# Recognition of an Hpt domain by a helical minibinder

The target is an Hpt domain-containing protein from Enterobacteriaceae, and the sequence shown may be one domain of it. Hpt domains relay phosphoryl groups in bacterial signalling.

Target sequence: KPVPREELYRMIAHYLQGKSHNARAMLNEHQLAGDMASVGPEKLRQWVALFKDSALPLLEEIEAARAMNDDVNIKRLAHKLKSGCASLGMTQATEACRELELQPLSDIDIKTIVTQGVTALDAWIAGHPS

Starting binder, 83 residues: MLSDEEIKKIVKKLEEAVDKMDDEPPSKETVRKLIKKALYLMNKTDDPEQFRRLAFILFALKAELEYLLEEEEEKKKKKKKKN

Predicted structure:
């Protein structure tokens, strides 16, 4: 779906109000606790593994599209990656994907942010047995 | 106890519902119900194929729920500004 103008305006307003939100939580732990209660740690780990398998090709495609300054494809790929990150409560990675979707030619380091989110998610699951 | 065949049939119906979301957008309540059903099946299945299908279904449903919640929030802001 195309990004509505109102959503874009809202994101700009959010940025201007929260200029230094560097300490934003990496994970939505409330969401993760609910998912953990529903499926357990083994299946949540399997879900994360499936996300990793889908995210790596998307990150590579984003880099290729960036090399071509293909803003249409960068936006499309960032949207797909955003949905996966959001589904697993990766708050900072979701925000980074949203920003890349809005400003496809930005230099945001999406690979590092997503990788850090995955690392945090693995650690969180390991710390929350059954 | 759900059999493997029963789970497979329900997963297929969930995929069809997800495919129709662009044409017939569901309510938030419907999306939440579908998420709960998908999570339940994910907990019950031991079949890696059905697990993968359910993960994809949950990916799409959670993205739709986020979209619907954002849309609702924007409508509230417009009402406040209209005054």
């Amino acid at each position: 779906k195309p990004v509505p103008r109102e959503e874009l305006y809202r994101m700009i307003a959010h940025y201007l109000q929260g200029k230094s939100h560097n300490a934003r939580a990496m994970l939505n732990e409330h969401q993760l606790a609910g998912d953990m209660a529903s499926v357990g740690p083994e299946k949540l780990r399997q879900w994360v593994a499936l996300f990793k398998d889908s995210a790596l090709p998307l990150l590579e495609e984003i880099e290729a599209a960036r090399a071509m300054n293909d803003d249409v494809n960068i936006k499309r790929l960032a949207h797909k990656l955003k949905s996966g990150c959001a589904s697993l409560g990766m708050t900072q990675a979701t925000e980074a994907c949203r920003e890349l979707e809005l400003q496809p030619l930005s230099d945001i380091d999406i690979k590092t942010i997503v990788t850090q989110g995955v690392t945090a998610l693995d650690a969180w699951i390991a710390g929350h047995p059954s | 106890m759900l059999s493997d065949e029963e789970i497979k049939k329900i997963v297929k119906k969930l995929e069809e519902a997800v495919d129709k979301m662009d044409d017939e957008p569901p309510s938030k309540e419907t999306v939440r119900k579908l998420i709960k059903k998908a999570l339940y099946l994910m907990n019950k299945t031991d079949d890696p194929e059905q697990f993968r299908r359910l993960a994809f279904i949950l990916f799409a449903l959670k993205a739709e729920l986020e979209y619907l919640l954002e849309e609702e929030e924007e409508k509230k802001k417009k009402k406040k500004k209209k005054n």

The site is helical, formed by target residues between Q31 and L50 and between K82 and R98. All structures and effects on binding here are a model's predictions, and none has been measured.

Each trial mutates the reference, the best design so far, and is compared with it. The first reference is the starting binder, which the calculation cannot place reliably on the target.

## Trial 1: E70H+K75R

E70H+K75R leaves predicted binding essentially unchanged. Helix 3 loses an acid and exchanges one base for another, but the binder's placement remains uncertain, and the pair is dropped.

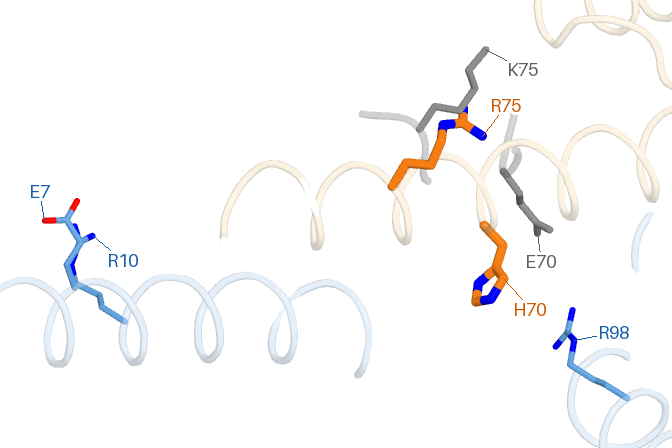
E70H+K75R with target E7, R10 and R98; in close-ups, old side chains are gray, new ones orange and target residues blue. Only one of the repeated predictions is pictured each time, with dashes for its possible hydrogen bonds; the text goes by what most predictions agree on, which may be fewer bonds.

## Trial 2: F51N+K78R

The calculation disfavors F51N+K78R. Helix 3 trades an aromatic ring for a small polar amide, alongside a conservative basic swap. Without a dependable complex, neither mutation can be singled out.

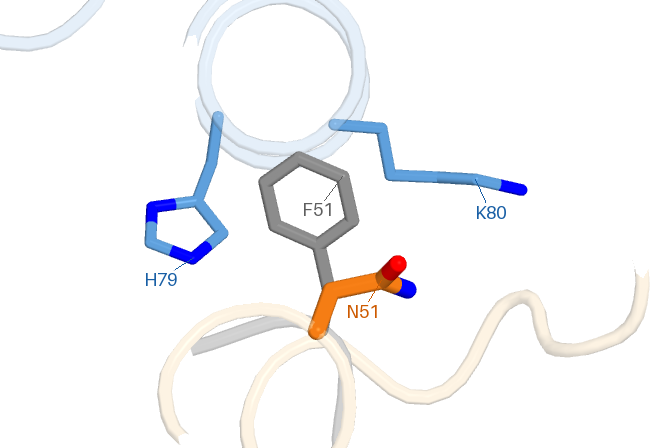
F51N with target H79 and K80, the old binder overlaid on the new pose.

## Trial 3: T45E

T45E makes little difference to predicted binding. The added negative charge, in the loop between helices 2 and 3, does not settle the binder's position, so threonine stays.

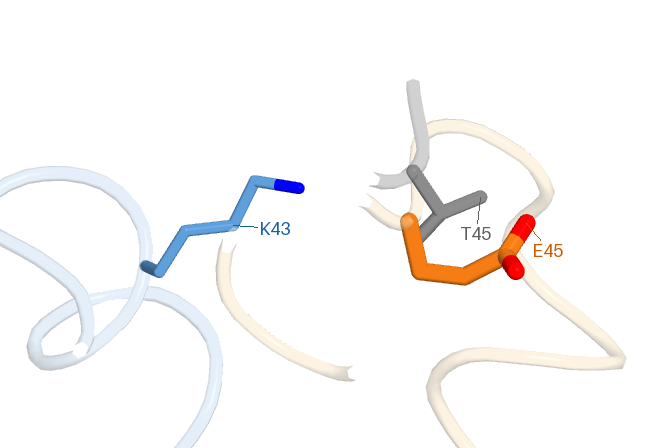
T45E with target K43.

## Trial 4: F51Y

F51Y is predicted to weaken binding. Tyrosine keeps the ring in helix 3 and adds only a hydroxyl. The position may prefer a purely nonpolar group, though no trustworthy contacts support that inference yet.

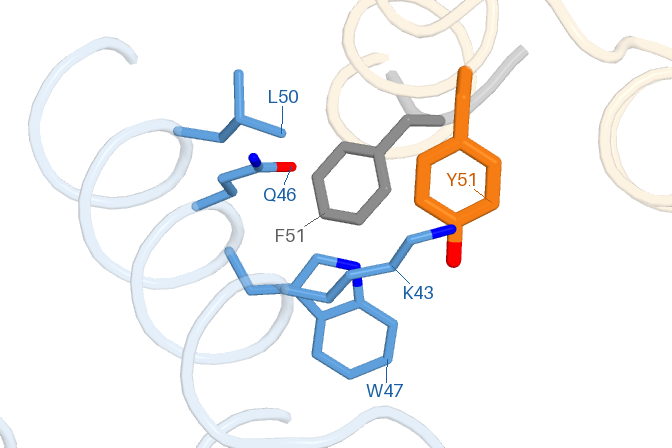
F51Y with target K43, Q46, W47 and L50.

## Trial 5: R52L+E64Q

R52L+E64Q is disfavored by the calculation. Both mutations remove a charge from helix 3, but the binding mode is too uncertain to explain the loss.

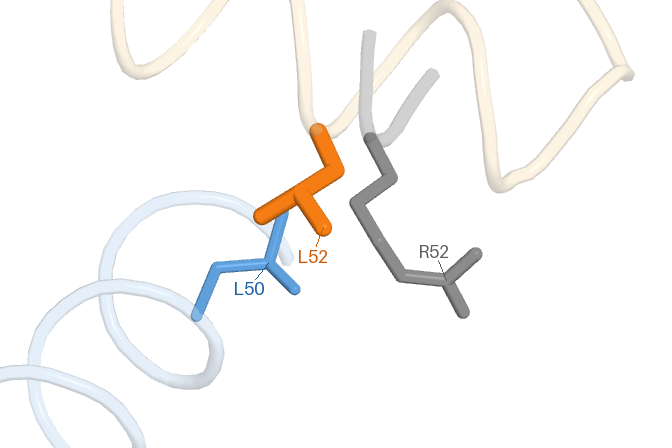
R52L with target L50.

## Trial 6: M42I

With M42I, predicted binding weakens. A flexible side chain in helix 2 becomes β-branched, which generally suits helices less well. There are no reliable contacts to test that explanation.

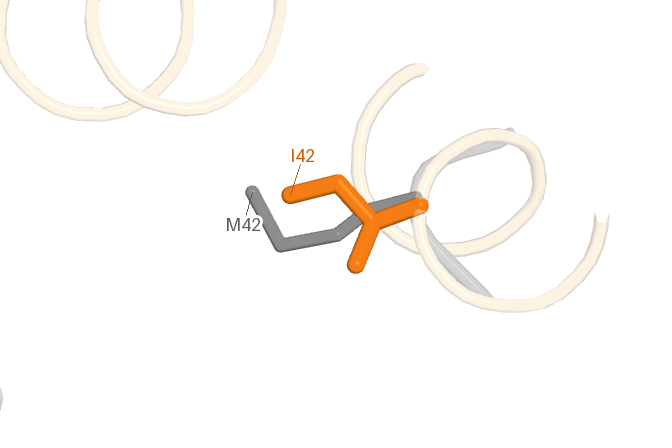
M42I, the old binder overlaid on the new pose, with no target residue close enough to draw.

## Trial 7: F51W+A55S

F51W+A55S is predicted to weaken binding. Helix 3 receives a larger ring and, one turn later, a hydroxyl. Placement stays ambiguous, and the two effects cannot be separated.

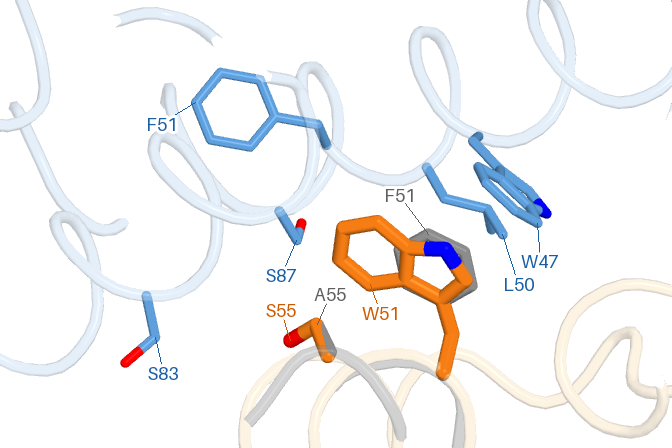
F51W+A55S with target W47, L50, F51, S83 and S87, the old binder overlaid on the new pose.

## Trial 8: L39K

The calculation disfavors L39K. A charge replaces a hydrophobic side chain in helix 2, possibly spoiling a surface useful for packing, although neither design docks convincingly.

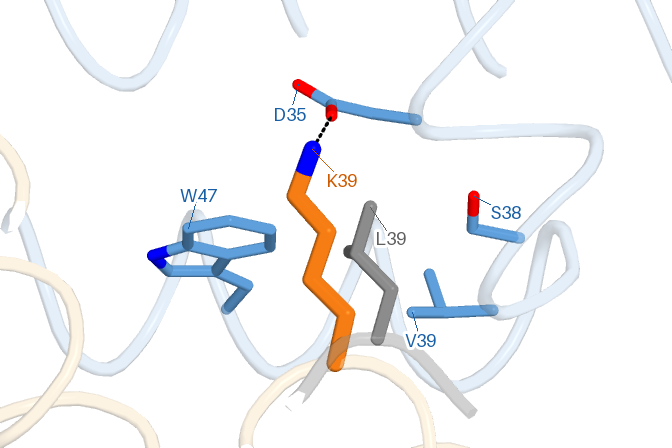
L39K with target D35, S38, V39 and W47.

## Trial 9: R52S

R52S is about neutral for predicted binding. The short serine in helix 3 grazes target L50, a marginal contact that brings no clear gain. The starting binder remains the reference.

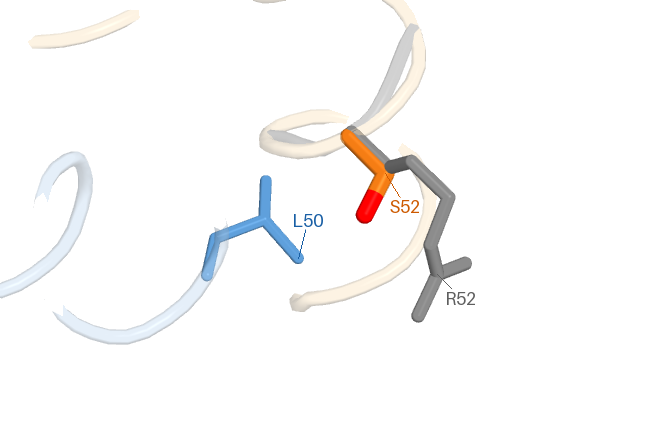
R52S with target L50, the old binder overlaid on the new pose.

## Trial 10: K62R

K62R is predicted to strengthen binding greatly, and it becomes the reference. Where lysine gave no defined complex, arginine in helix 3 forms a salt bridge with target D35, donates a hydrogen bond to the backbone of S87, and rests against Q31 and S87.

The charge is unchanged, so the gain probably comes from geometry. Arginine's flat guanidinium group has greater reach and several hydrogen-bond donors, letting it link two parts of the site at once.

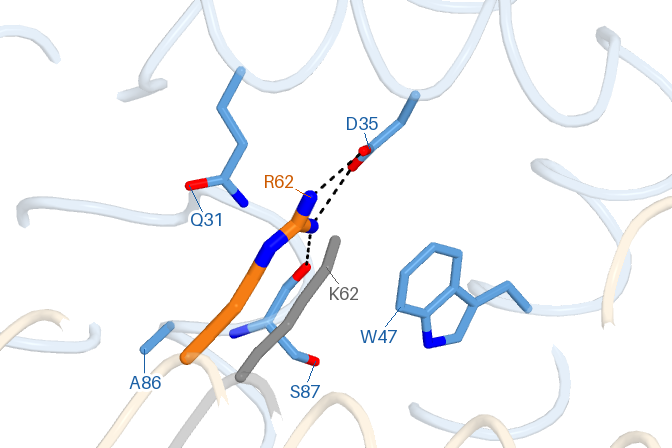
K62R with target Q31, D35, W47, A86 and S87.

## Trial 11: F51V+R62K

F51V+R62K is strongly disfavored by the calculation. In the reference, binder F51 lies against target K43, Q46, W47 and L50, a patch well suited to an aromatic ring. Shrinking that ring and restoring lysine leaves no well-defined complex. Since losing arginine could account for this alone, the cost of valine is unknown.

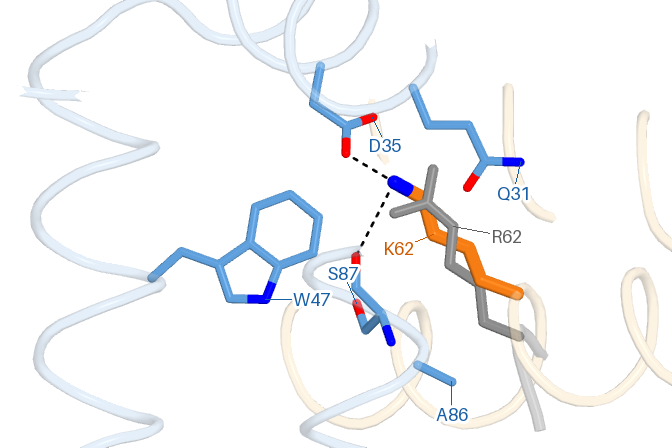
R62K with target Q31, D35, W47, A86 and S87.

## Trial 12: R62H

R62H is predicted to weaken binding sharply. The binder again lacks a settled position. Histidine is shorter than arginine and mostly uncharged, so it probably cannot join target D35 to the S87 backbone.

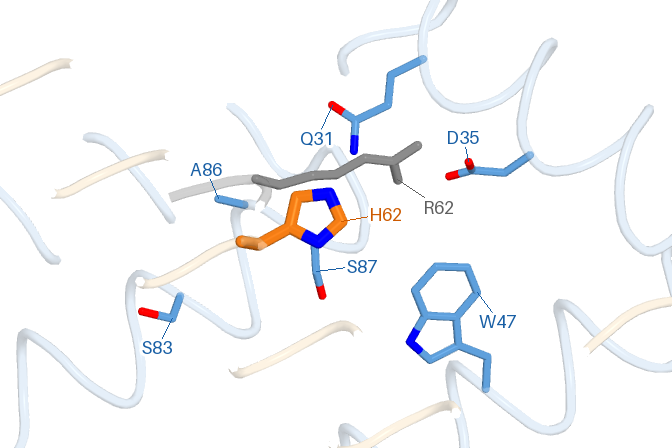
R62H with target Q31, D35, W47, S83, A86 and S87.

## Trial 13: E66V+K82N

The calculation favors E66V+K82N, and both helix 3 mutations are carried forward. Binder E66 gives up a salt bridge with target R98, valine brushes target A86, and binder E70 gains contact with R98. Binder position 82 makes no persistent target contact before or after.

Position 66 is the likelier source of the gain, perhaps because E70 takes over as the partner of R98, but neither mutation is tested alone.

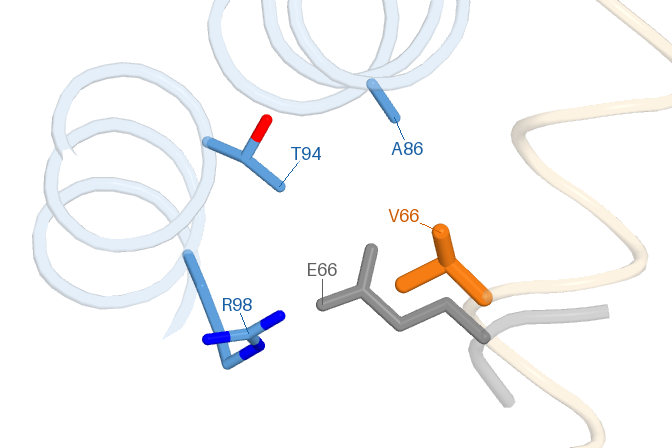
E66V with target A86, T94 and R98.

## Trial 14: R62S

Predicted binding falls steeply with R62S. Serine has neither the length nor the charge to replace arginine's links to target D35 and S87, and the docking becomes uncertain. As with lysine and histidine, polarity alone appears insufficient.

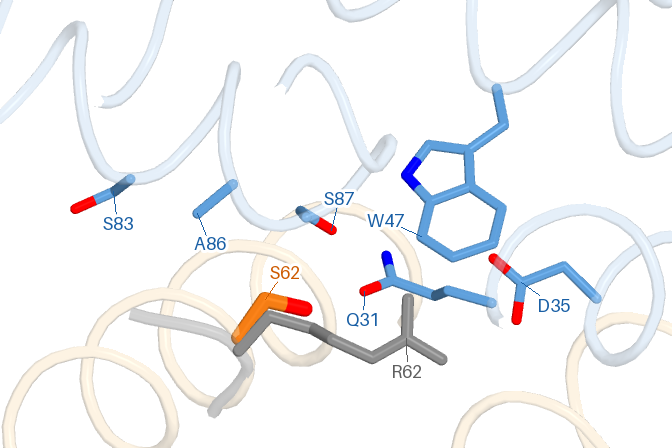
R62S with target Q31, D35, W47, S83, A86 and S87, the variant overlaid on the earlier design's pose.

## Trial 15: L58N

L58N is predicted to weaken binding substantially. Asparagine in helix 3 still meets target W47, as leucine does, but other contacts disappear: binder M42 with target V39, R62 with Q31, and E70 with R98. A polar amide is probably a poor partner for the indole ring, and the scattered losses suggest that leucine helps seat the whole binder.

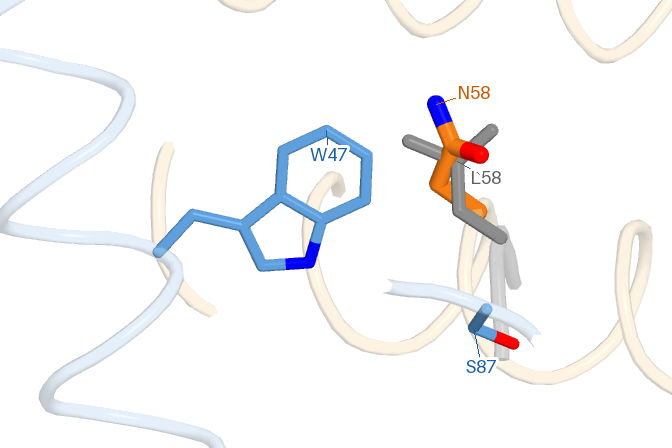
L58N with target W47 and S87.

## Trial 16: L58T+V66W

The calculation strongly disfavors L58T+V66W. Threonine keeps contact with target W47, and tryptophan reaches target K82, T94 and R98, where valine only skims A86. Binder M42, however, loses target V39, as it does with L58N. A shorter, polar residue at 58 may again be responsible, though the bulky tryptophan could also contribute.

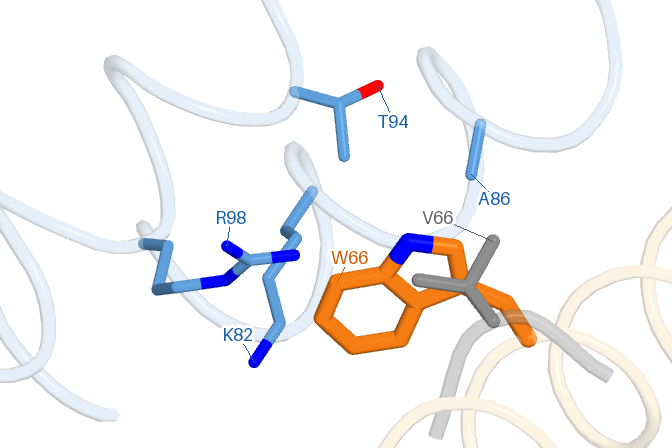
V66W with target K82, A86, T94 and R98.

## Trial 17: F59A

F59A is predicted to strengthen binding and joins the reference. The phenylalanine in helix 3 contacts target W47, G84 and S87, whereas alanine sits against S83. The lost contacts do not explain a gain, but the ring may crowd this surface, with a methyl group letting the helix settle more comfortably.

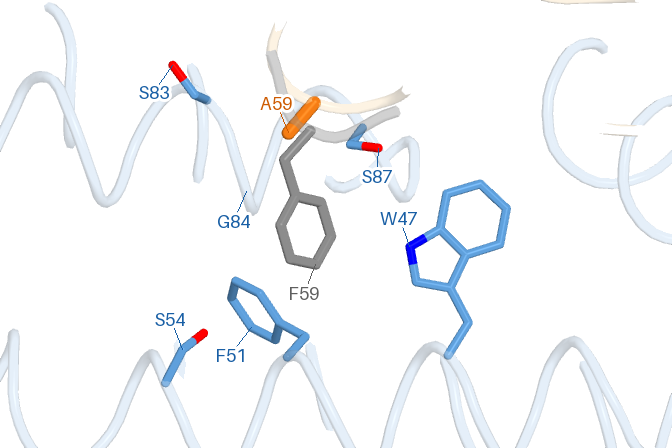
F59A with target W47, F51, S54, S83, G84 and S87.

## Trial 18: A55F

A55F leaves predicted binding about level and is not retained. Alanine in helix 3 only grazes target W47 and L50, while phenylalanine engages both, along with target F51 and S54. The extra contact yields no clear benefit, perhaps because accommodating the ring offsets it.

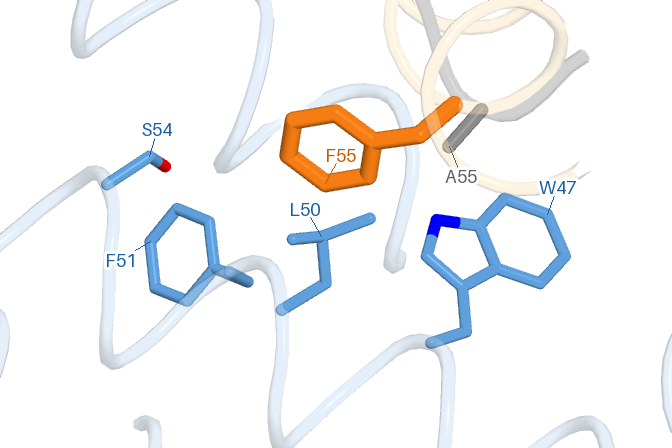
A55F with target W47, L50, F51 and S54.

## Trial 19: A63G

A63G is favored by the calculation and is kept. Alanine lightly touches target S83; glycine lightly touches S83 and A86, while binder L39 loses contact with target S38. Glycine usually destabilizes a helix, so the benefit may come from a closer approach of helix 3, although these faint contacts do not establish it.

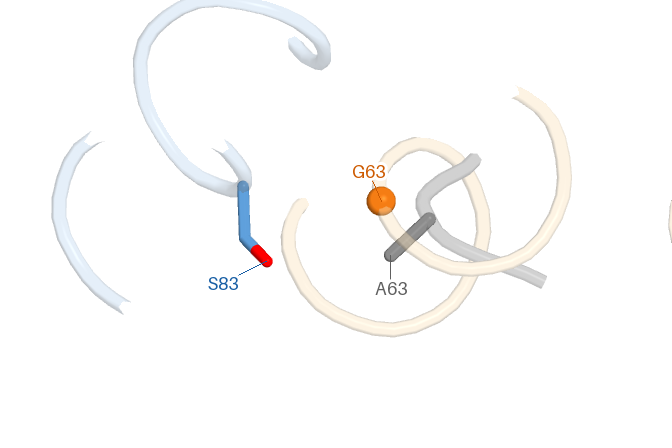
A63G with target S83.

## The final design

The best design carries F59A+K62R+A63G+E66V+K82N. It is predicted to bind far more strongly than the starting binder, with a confidently modelled interface.

Final sequence: MLSDEEIKKIVKKLEEAVDKMDDEPPSKETVRKLIKKALYLMNKTDDPEQFRRLAFILAALRGELVYLLEEEEEKKKKKKKNN

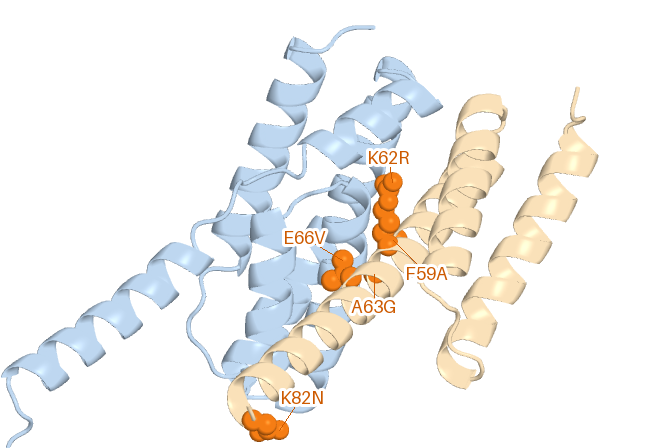
The final complex, with the target pale blue, the binder pale orange and side chains that differ from the start as orange spheres.

## What this target wants from a binder

Above all, the predictions favor arginine at binder position 62, bridging target D35 and the S87 backbone. Lysine, histidine and serine are all poor substitutes in the calculation.

They also favor a nonpolar cluster around target W47, supplied by binder L39, M42, F51 and L58. Leucine is preferred at 58 and phenylalanine at 51, while lysine at 39 and isoleucine at 42 are disfavored. Beside this cluster, binder N43 lies against target S38 and V39, and the backbones of binder M42, N43 and T45 hydrogen-bond to target K43.

Facing target S83, small residues are favored: alanine at 59 and glycine at 63. Farther along helix 3, the final model places binder V66 against target T94 and E70 in a salt bridge with R98, although neither residue's contribution is isolated.

The predictions argue against polar replacements in the W47 cluster and against adding bulk merely to gain contacts. An aromatic ring is neutral at 55 and disfavored at 59.